The target is the Mu-like prophage FluMu N-terminal domain-containing protein from Laribacter hongkongensis.

Target sequence: MAVAKKPATPKDGAEAAPDVVAVQVRALTERFRRAGREFTREPVMIPRNHLSDAELKQLLDEPLLAVEIVAGEV

Starting antibody Fv, numbered sequentially along each chain: VH: QVQLVQSGAEVKKPGASVKVSCKAFGYTFYTNLLHWVRQAPGQGLEWVGWINPYTESTNYAQKFQGRVTMTRDTSISTAYMELSRLRSDDTAVYYCARFLNFHYPEDIWGQGTMVTVSS VL: DIQMTQSPSSVSASVGDRVTIACRASESIEDLLNWYQQRPGKAPQLLIYAASNLLSGVPSRFSGSGSGTDFTLTINSLQPEDFATYYCQQGLKLPYTFGGGTKLEIK

This is the structural model for those sequences.
């Protein structure tokens, strides 16, 4: 199963994750609390600078939250 | 369409390691946790752990801690699970899965990879 | 770890029968209980999430109920394609854990 790859330098072949400008978050359940916030099934937009690194990681790593990364342009 | 395609069956001796791959098609690979679940022949389902392809965070069930490593290569939309110091009771089908979330309202499971550990 | 106890371990039934499968958690899992169907040689397929929500495309003869520690899956008017193994799974706390399975066989 062959898949075309982007060219990469030999030193670091891994592709960096995009910078986060904001996240859009919604719970898979009717109510869910994480990172000091309550979520519902209705999506909310949270700017990156409203979250500590730890809070962002908690949201991204939570299986009961759907988190959409809003990436910045480079 | 959306699918997870796993590497082929493996036969290993006790004490060896195995590395199973799981390639994603049809969705943005880094946006969801990827879980690994195993099933011994004739037995039930057992959660092994997850990897977040974006953060590289992992979470492993305690019984596998120290023997399992989950990694990923986002450039080819592929996750890996490596299990070391294999023993006969590691014989199982290993599945990768993307569980239900709001962007993807259904589970997607790989076809499974049979790992047989025999002396 | 949250233990999930599933009963019965097997059931023999006829097409057209109503079957109920029970799942009990060792501590409250709220409504975060999923039901999976697995046919021989295939990966599991999710039927019901959050105790009672049917996935799109799952026949309405399937229903789930319960909260806290006690949950049921009910299949009304069994069809030939329903003969499979069913698993409950709690999704509240890691490690996620599954019930031992209920094998539904044709009588």
């Amino acid at each position: 199963m062959a898949v075309a790859k982007k060219p990469a330098t030999p030193k670091d072949g891994a592709e960096a994750a995009p910078d986060v400008v904001a996240v859009q978050v919604r719970a898979l359940t009717e109510r869910f609390r994480r990172a000091g916030r309550e979520f519902t099934r209705e999506p909310v937009m949270i700017p990156r600078n409203h979250l500590s690194d730890a809070e962002l990681k908690q949201l991204l790593d939570e299986p009961l939250l759907a988190v959409e990364i809003v990436a910045g342009e480079v | 369409q959306v699918q997870l395609v796993q590497s082929g069956a493996e036969v290993k001796k006790p004490g060896a390691s195995v590395k199973v791959s799981c390639k994603a098609f049809g969705y943005t690979f880094y946006t969801n946790l990827l879980h690994w679940v195993r099933q011994a022949p004739g037995q039930g389902l057992e959660w092994v752990g997850w990897i977040n392809p974006y953060t590289e965070s992992t979470n492993y069930a305690q019984k596998f801690q120290g023997r399992v490593t989950m990694t990923r290569d986002t450039s080819i939309s592929t996750a890996y699970m490596e299990l070391s110091r294999l023993r006969s009771d590691d014989t199982a089908v290993y599945y990768c899965a993307r569980f239900l979330n709001f962007h993807y309202p259904e589970d997607i499971w790989g076809q499974g990879t049979m790992v047989t550990v025999s002396s | 770890d949250i233990q999930m106890t599933q009963s019965p371990s097997s059931v023999s039934a006829s097409v057209g029968d109503r079957v109920t499968i029970a799942c009990r958690a060792s501590e409250s899992i709220e409504d975060l209980l999923n039901w999976y169907q697995q046919r021989p040689g295939k990966a599991p397929q999710l039927l019901i999430y959050a105790a009672s929500n049917l996935l799109s495309g799952v026949p309405s003869r399937f229903s789930g109920s319960g909260s806290g520690t006690d949950f049921t899956l009910t299949i009304n008017s069994l069809q030939p394609e329903d003969f499979a193994t069913y698993y409950c799974q709690q999704g509240l706390k890691l490690p996620y854990t599954f019930g031992g399975g209920t094998k539904l066989e044709i009588k």

All structures and outcomes here are computed rather than measured, so read each effect on binding as a prediction.

## Round 1

Heavy-chain Phe102, in CDR-H3, rests against target Arg26 and Leu28. How would binding shift with Phe102 to Ser?

It would probably not shift, and the starting design remains the current lead. Serine loses Leu28 but still touches Arg26 and hydrogen-bonds to it, which may offset the missing ring.

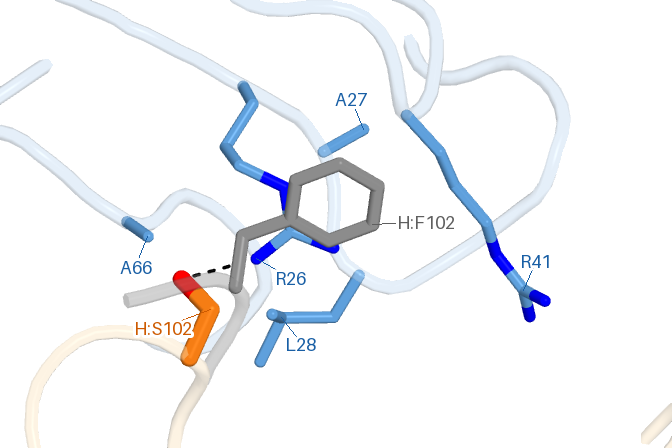
Heavy-chain Phe102 to Ser, with the old side chain gray, the new one orange and target residues, including Arg26 and Leu28, blue. Here and below, any dashes link polar atoms that lie close in one sampled model; the discussion ignores those that don't recur across predictions.

## Round 2

Heavy-chain Ser57, in CDR-H2, hydrogen-bonds to Lys57 and Asp61 on a target helix. Would you keep or drop Ser57 to Glu?

Drop it; predicted binding suffers greatly. The variant cannot be placed reliably, but a longer, negatively charged side chain plausibly crowds this spot and repels Asp61.

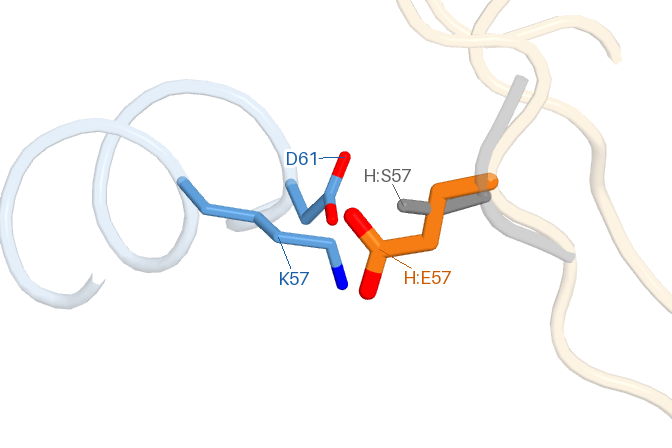
Heavy-chain Ser57 to Glu, overlaid on the earlier pose beside target Lys57 and Asp61.

## Round 3

How does heavy-chain Phe102 to Trp, enlarging the ring that meets target Arg26 and Leu28, compare with the current lead?

It is predicted to bind about as well and is not adopted. Tryptophan keeps Arg26 and trades Leu28 for target Ala66, apparently an even exchange.

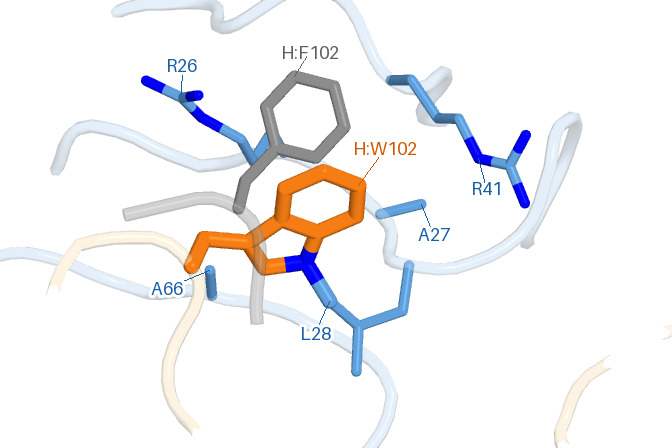
Heavy-chain Phe102 to Trp, near target Arg26, Leu28 and Ala66.

## Round 4

Heavy-chain Phe102 contacts target Arg26 and Leu28, while light-chain Leu32, in CDR-L1, contacts target Thr29. Does pairing Phe102 to Met with Leu32 to Tyr help or hurt?

It hurts predicted binding, so both are dropped. Methionine keeps the old partners and adds target Ala66; tyrosine hydrogen-bonds to Thr29 and reaches target Leu64. These added contacts do not explain the loss, and neither change can be singled out.

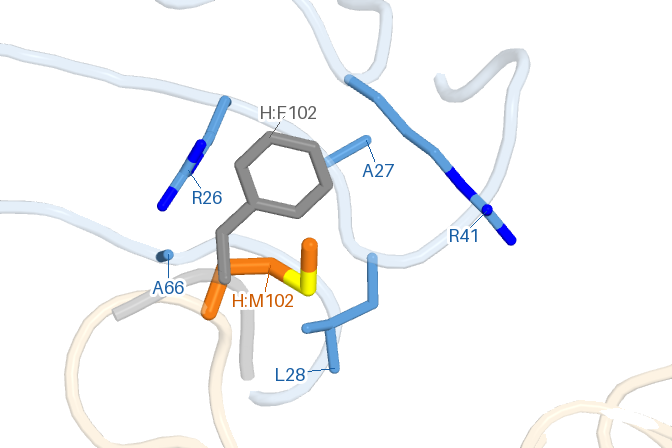
Heavy-chain Phe102 to Met, near target Arg26, Leu28 and Ala66.

## Round 5

Heavy-chain Tyr54, in CDR-H2, lies against target Ala17, Val20, Leu60 and Ile69 and hydrogen-bonds to the Pro18 backbone. Heavy-chain Phe102 meets target Arg26 and Leu28. Can you tell how the interface fares with Tyr54 to Ala plus Phe102 to His?

Binding likely suffers, and the pair is discarded. No dependable pose emerges. Removing tyrosine's broad hydrophobic contact is a plausible cause, though histidine may contribute.

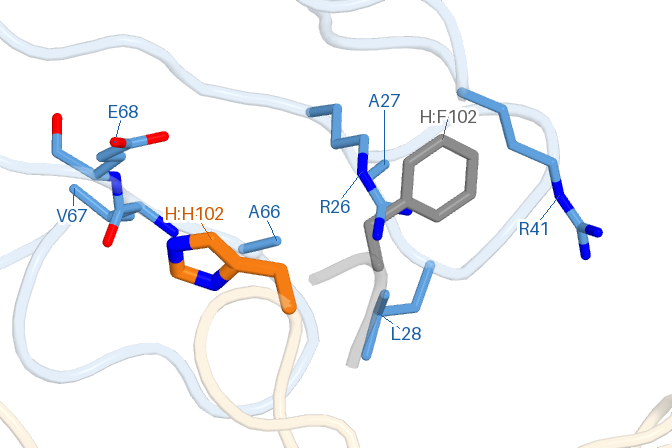
Heavy-chain Phe102 to His, near target Arg26, Leu28 and Glu68.

## Round 6

Light-chain Leu32 sits against target Thr29. What would Leu32 to Thr do to binding?

Probably little, so the current lead stays. The smaller threonine only grazes Thr29, suggesting that this contact contributes little.

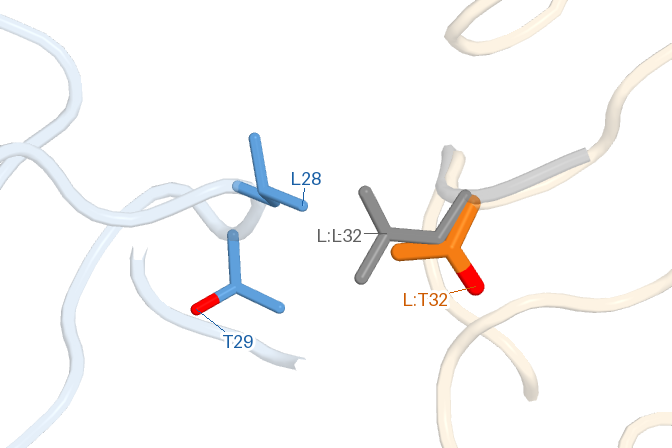
Light-chain Leu32 to Thr near target Leu28 and Thr29, with the old binder overlaid on the new pose.

## Round 7

Light-chain Asn53, in CDR-L2, has no lasting target contact, and light-chain Gly91, in CDR-L3, just brushes target Leu64. Would you keep or drop Asn53 to Trp with Gly91 to Leu?

Drop them; binding is expected to weaken. The pose is too uncertain to assign contacts. Both changes add bulk, which might crowd the interface or distort the loops.

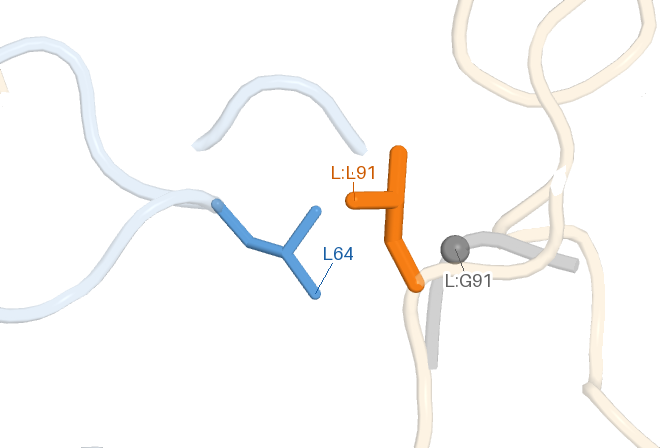
Light-chain Gly91 to Leu, near target Leu64.

## Round 8

Heavy-chain Ser57 to Ala replaces a residue that hydrogen-bonds to target Lys57 and Asp61. How does this variant compare with the current lead?

Its predicted binding is much the same, and serine stays. Alanine scarcely reaches either partner, so those bonds appear dispensable. Glutamate's penalty in round 2 therefore more likely reflects its charge or size.

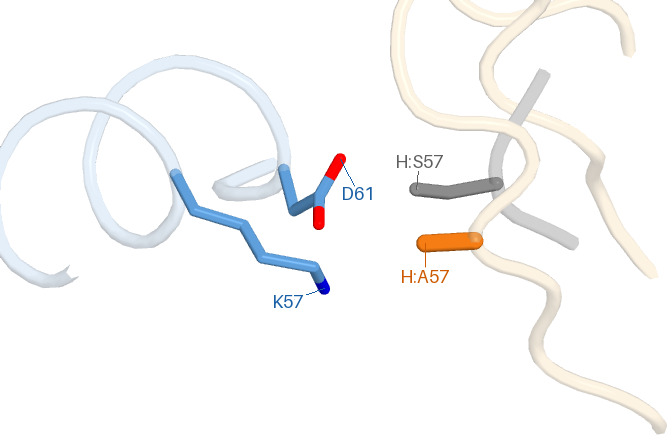
Heavy-chain Ser57 to Ala, beside target Lys57 and Asp61.

## Round 9

Heavy-chain Asn52, in CDR-H2, hydrogen-bonds to target Asp61 and the Leu60 backbone, while heavy-chain Phe102 touches target Arg26 and Leu28. Does Asn52 to Ile with Phe102 to Trp help or hurt?

It hurts predicted binding severely and is rejected. No trustworthy pose is found. Since tryptophan alone is neutral in round 3, suspicion falls on isoleucine, whose side chain cannot reproduce the amide's hydrogen bonds.

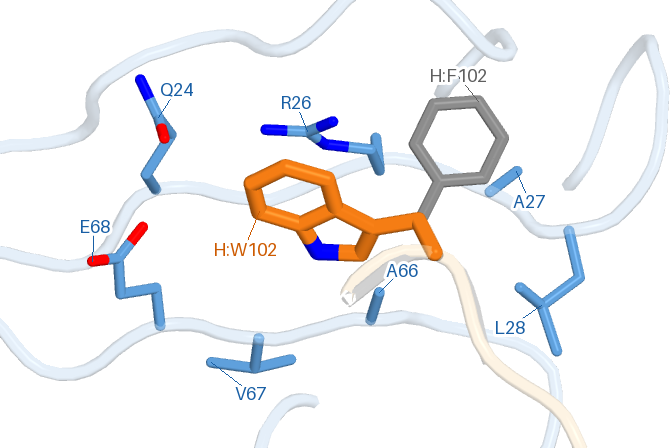
Heavy-chain Phe102 to Trp, overlaid on the earlier pose near target Arg26, Leu28 and Ala66.

## Round 10

Heavy-chain Thr55, in CDR-H2, leans on target Leu60 and hydrogen-bonds to Asp61. Can you tell whether Thr55 to Ile affects the interface?

Yes, binding likely suffers badly, so threonine stays. The variant's placement is uncertain. Isoleucine is branched like threonine but larger and without a hydroxyl, so it may press a nonpolar group against Asp61 where a hydrogen bond is needed.

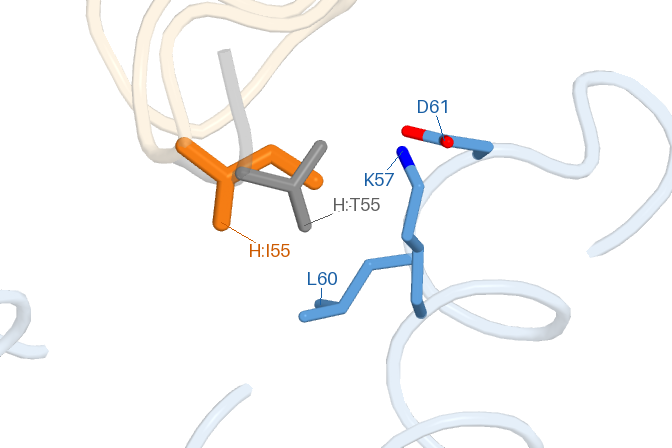
Heavy-chain Thr55 to Ile, beside target Lys57, Leu60 and Asp61.

## Round 11

Heavy-chain Thr28 and Asn32, in CDR-H1, make no consistent contact with the target. How would binding shift with Thr28 to Asn and Asn32 to Asp?

It would probably strengthen, and this variant becomes the current lead. Neither new residue engages the target, but nearby heavy-chain Tyr30 gains a hydrogen bond to the backbone of target Ala17. One or both changes may help position the loop.

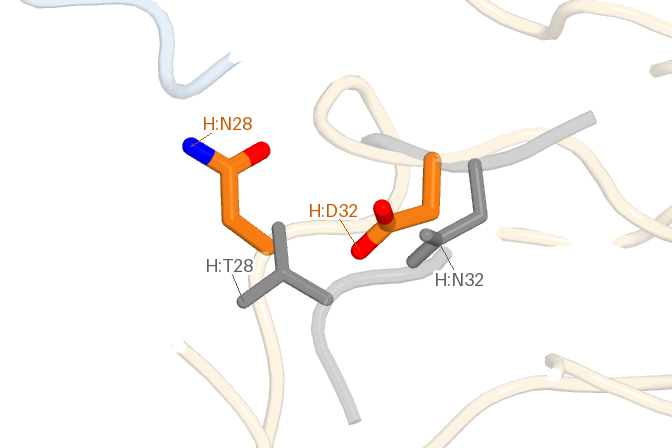
Heavy-chain Thr28 to Asn and Asn32 to Asp, with no target residue close enough to draw.

## Round 12

Heavy-chain Leu100, in CDR-H3, has no regular partner on the target. Would you keep or drop Leu100 to Asp?

Keep it; predicted binding improves, making this the current lead. Aspartate forms no steady contact either, but heavy-chain Phe102 now also meets target Val25, Val67 and Glu68. The benefit seems indirect, perhaps from settling the loop against the target's strands.

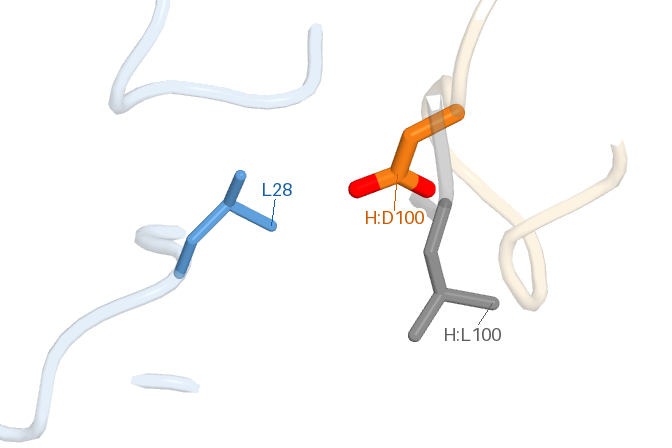
Heavy-chain Leu100 to Asp, with target Leu28.

## Round 13

Heavy-chain His103, in CDR-H3, lightly touches target Arg26 and Glu68. How does His103 to Phe compare with the current lead?

It is expected to bind about equally, so histidine stays. Phenylalanine only skims target Gln24, Pro43 and Glu68, probably too loosely for its hydrophobic ring to add much.

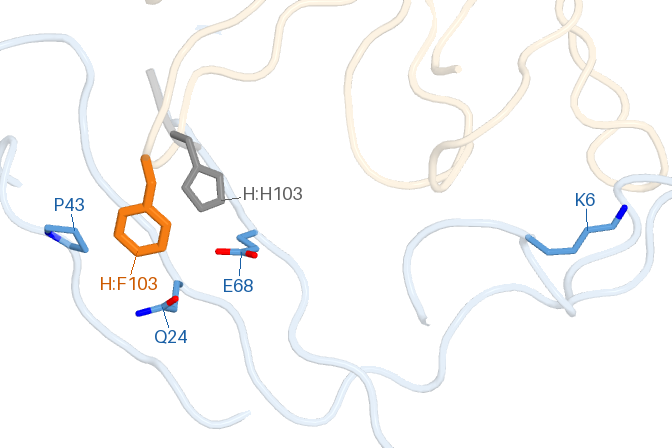
Heavy-chain His103 to Phe, near target Gln24, Pro43 and Glu68.

## Round 14

In CDR-H1, heavy-chain Tyr30 lies along target Ala16, Ala17 and Pro18 and hydrogen-bonds to the Glu15 and Ala17 backbones. Heavy-chain Thr31 grazes target Val67. Does Tyr30 to Thr with Thr31 to Asp help or hurt?

It hurts predicted binding greatly, and both are dropped. Neither replacement holds a target contact, and the binder moves: heavy-chain Tyr54 loses its packing against target Pro18, and light-chain Leu32 leaves target Leu28. Losing the long aromatic side chain may release the target's loop, though the added charge could also matter.

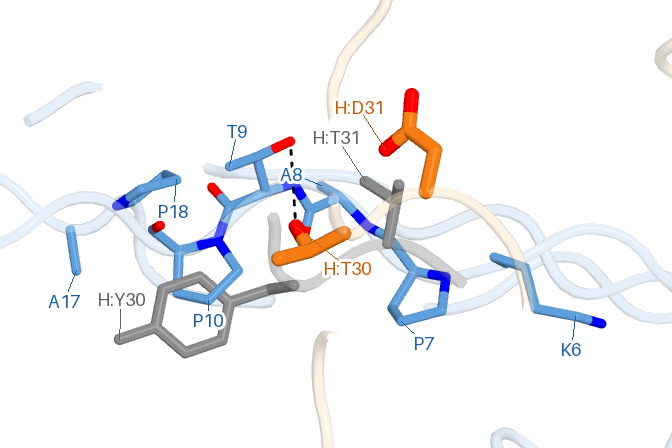
Heavy-chain Tyr30 to Thr and Thr31 to Asp, with target Lys6 through Pro10, Ala17 and Pro18.

## Round 15

Light-chain Leu94, in CDR-L3, makes glancing contact with target Pro63. Can you tell how the interface responds to Leu94 to Tyr?

Binding likely suffers, so leucine stays. Tyrosine presses against Pro63, but the pose shifts. Light-chain Glu30 gains target Thr29, while heavy-chain Phe102 loses target Val25 and Pro43. The larger ring may gain local contact at the expense of the overall fit.

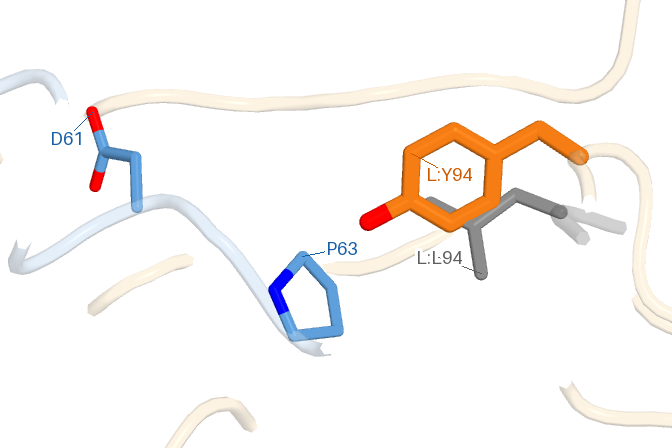
Light-chain Leu94 to Tyr, near target Asp61 and Pro63.

## Round 16

Heavy-chain Ser57 still hydrogen-bonds to target Lys57 and Asp61. How would binding shift with Ser57 to Gly?

It would probably hold steady, and the current lead is unchanged. Glycine hardly touches either residue, supporting the inference from alanine that small size matters more here than the hydroxyl.

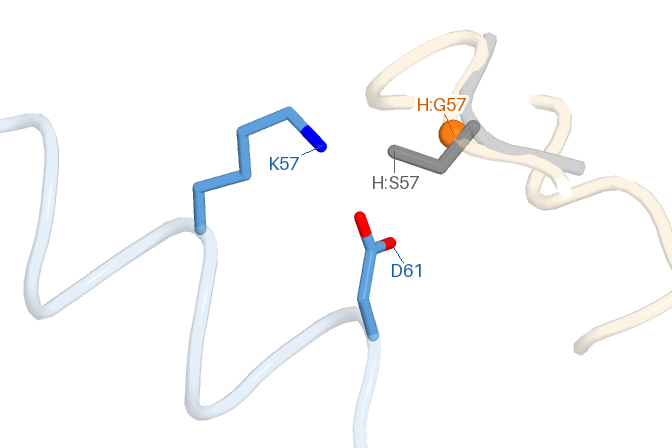
Heavy-chain Ser57 to Gly, beside target Lys57 and Asp61.

## Round 17

Heavy-chain Leu33, in CDR-H1, rests on target Pro63. Heavy-chain Phe102 now contacts target Gln24 through Arg26, Pro43 and Ala66 through Glu68, and its backbone hydrogen-bonds to Arg26. Would you keep or drop Leu33 to Phe with Phe102 to Ser?

Keep them; predicted binding improves, and this becomes the current lead. The new phenylalanine spans target Asp61, Glu62 and Pro63, while serine only brushes Arg26 and Glu68. The binder shifts, and heavy-chain Trp50 loses contact with Asp61. Broader packing around Pro63 may help, and shrinking position 102 may permit the move. Serine alone is neutral in round 1, but on a different background, so neither change earns sole credit.

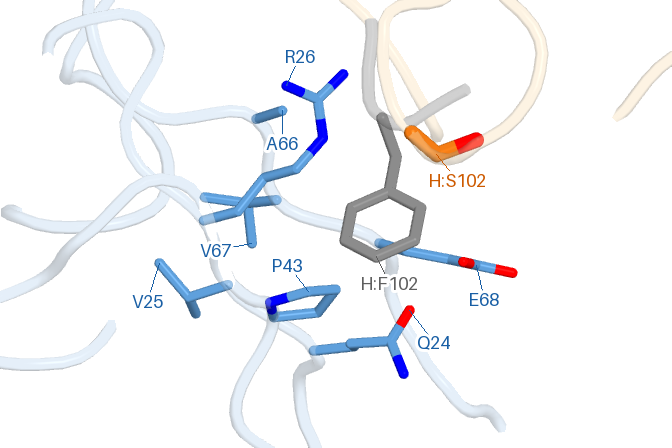
Heavy-chain Phe102 to Ser, near target Gln24, Arg26, Pro43 and Glu68.

## The resulting design

Which design comes out best overall?

The round 17 variant does, with far better predicted binding than the start and a moderately confident modelled interface. It carries heavy-chain Thr28 to Asn, Asn32 to Asp, Leu33 to Phe, Leu100 to Asp and Phe102 to Ser.

Final sequence: VH: QVQLVQSGAEVKKPGASVKVSCKAFGYNFYTDFLHWVRQAPGQGLEWVGWINPYTESTNYAQKFQGRVTMTRDTSISTAYMELSRLRSDDTAVYYCARFDNSHYPEDIWGQGTMVTVSS VL: DIQMTQSPSSVSASVGDRVTIACRASESIEDLLNWYQQRPGKAPQLLIYAASNLLSGVPSRFSGSGSGTDFTLTINSLQPEDFATYYCQQGLKLPYTFGGGTKLEIK

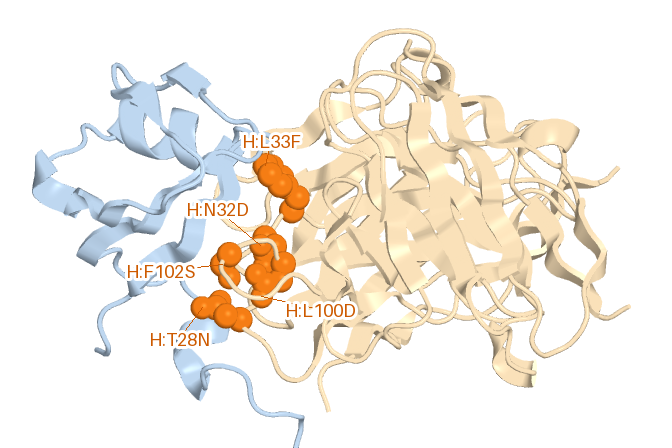
The whole final complex, with the target pale blue, the binder pale orange and side chains that differ from the start as orange spheres.

What does this target want from a binder?

The predictions favor compact hydrogen-bond donors facing Leu60 and Asp61 on the target helix, supplied by heavy-chain Asn52 and Thr55. Nearby heavy-chain position 57 seems to need only a small residue. They also favor aromatic rings along the target's loops: heavy-chain Tyr30 and Tyr54 cover target Ala17 and Pro18 and bond to the backbone there, while heavy-chain Phe33 covers target Asp61 through Pro63. The evidence for each ring comes from paired changes.

Away from direct contact, the predictions favor heavy-chain Asp100 and the Asn28 and Asp32 pair, possibly for shaping the loops. Heavy-chain positions 102 and 103 and light-chain position 32 tolerate the single changes tried. In the final model, the heavy-chain Asn101 backbone hydrogen-bonds to target Arg26, and heavy-chain His103 to target Glu68. Light-chain Asp31 forms a salt bridge with target Arg41, and light-chain Leu32 and Leu92 meet target Leu28 and Leu64, respectively.

The predictions argue against placing glutamate beside target Asp61, replacing heavy-chain Asn52 or Thr55 with isoleucine, trimming the contacting tyrosines, or adding bulk to the light-chain loops, even where that bulk brings new contacts.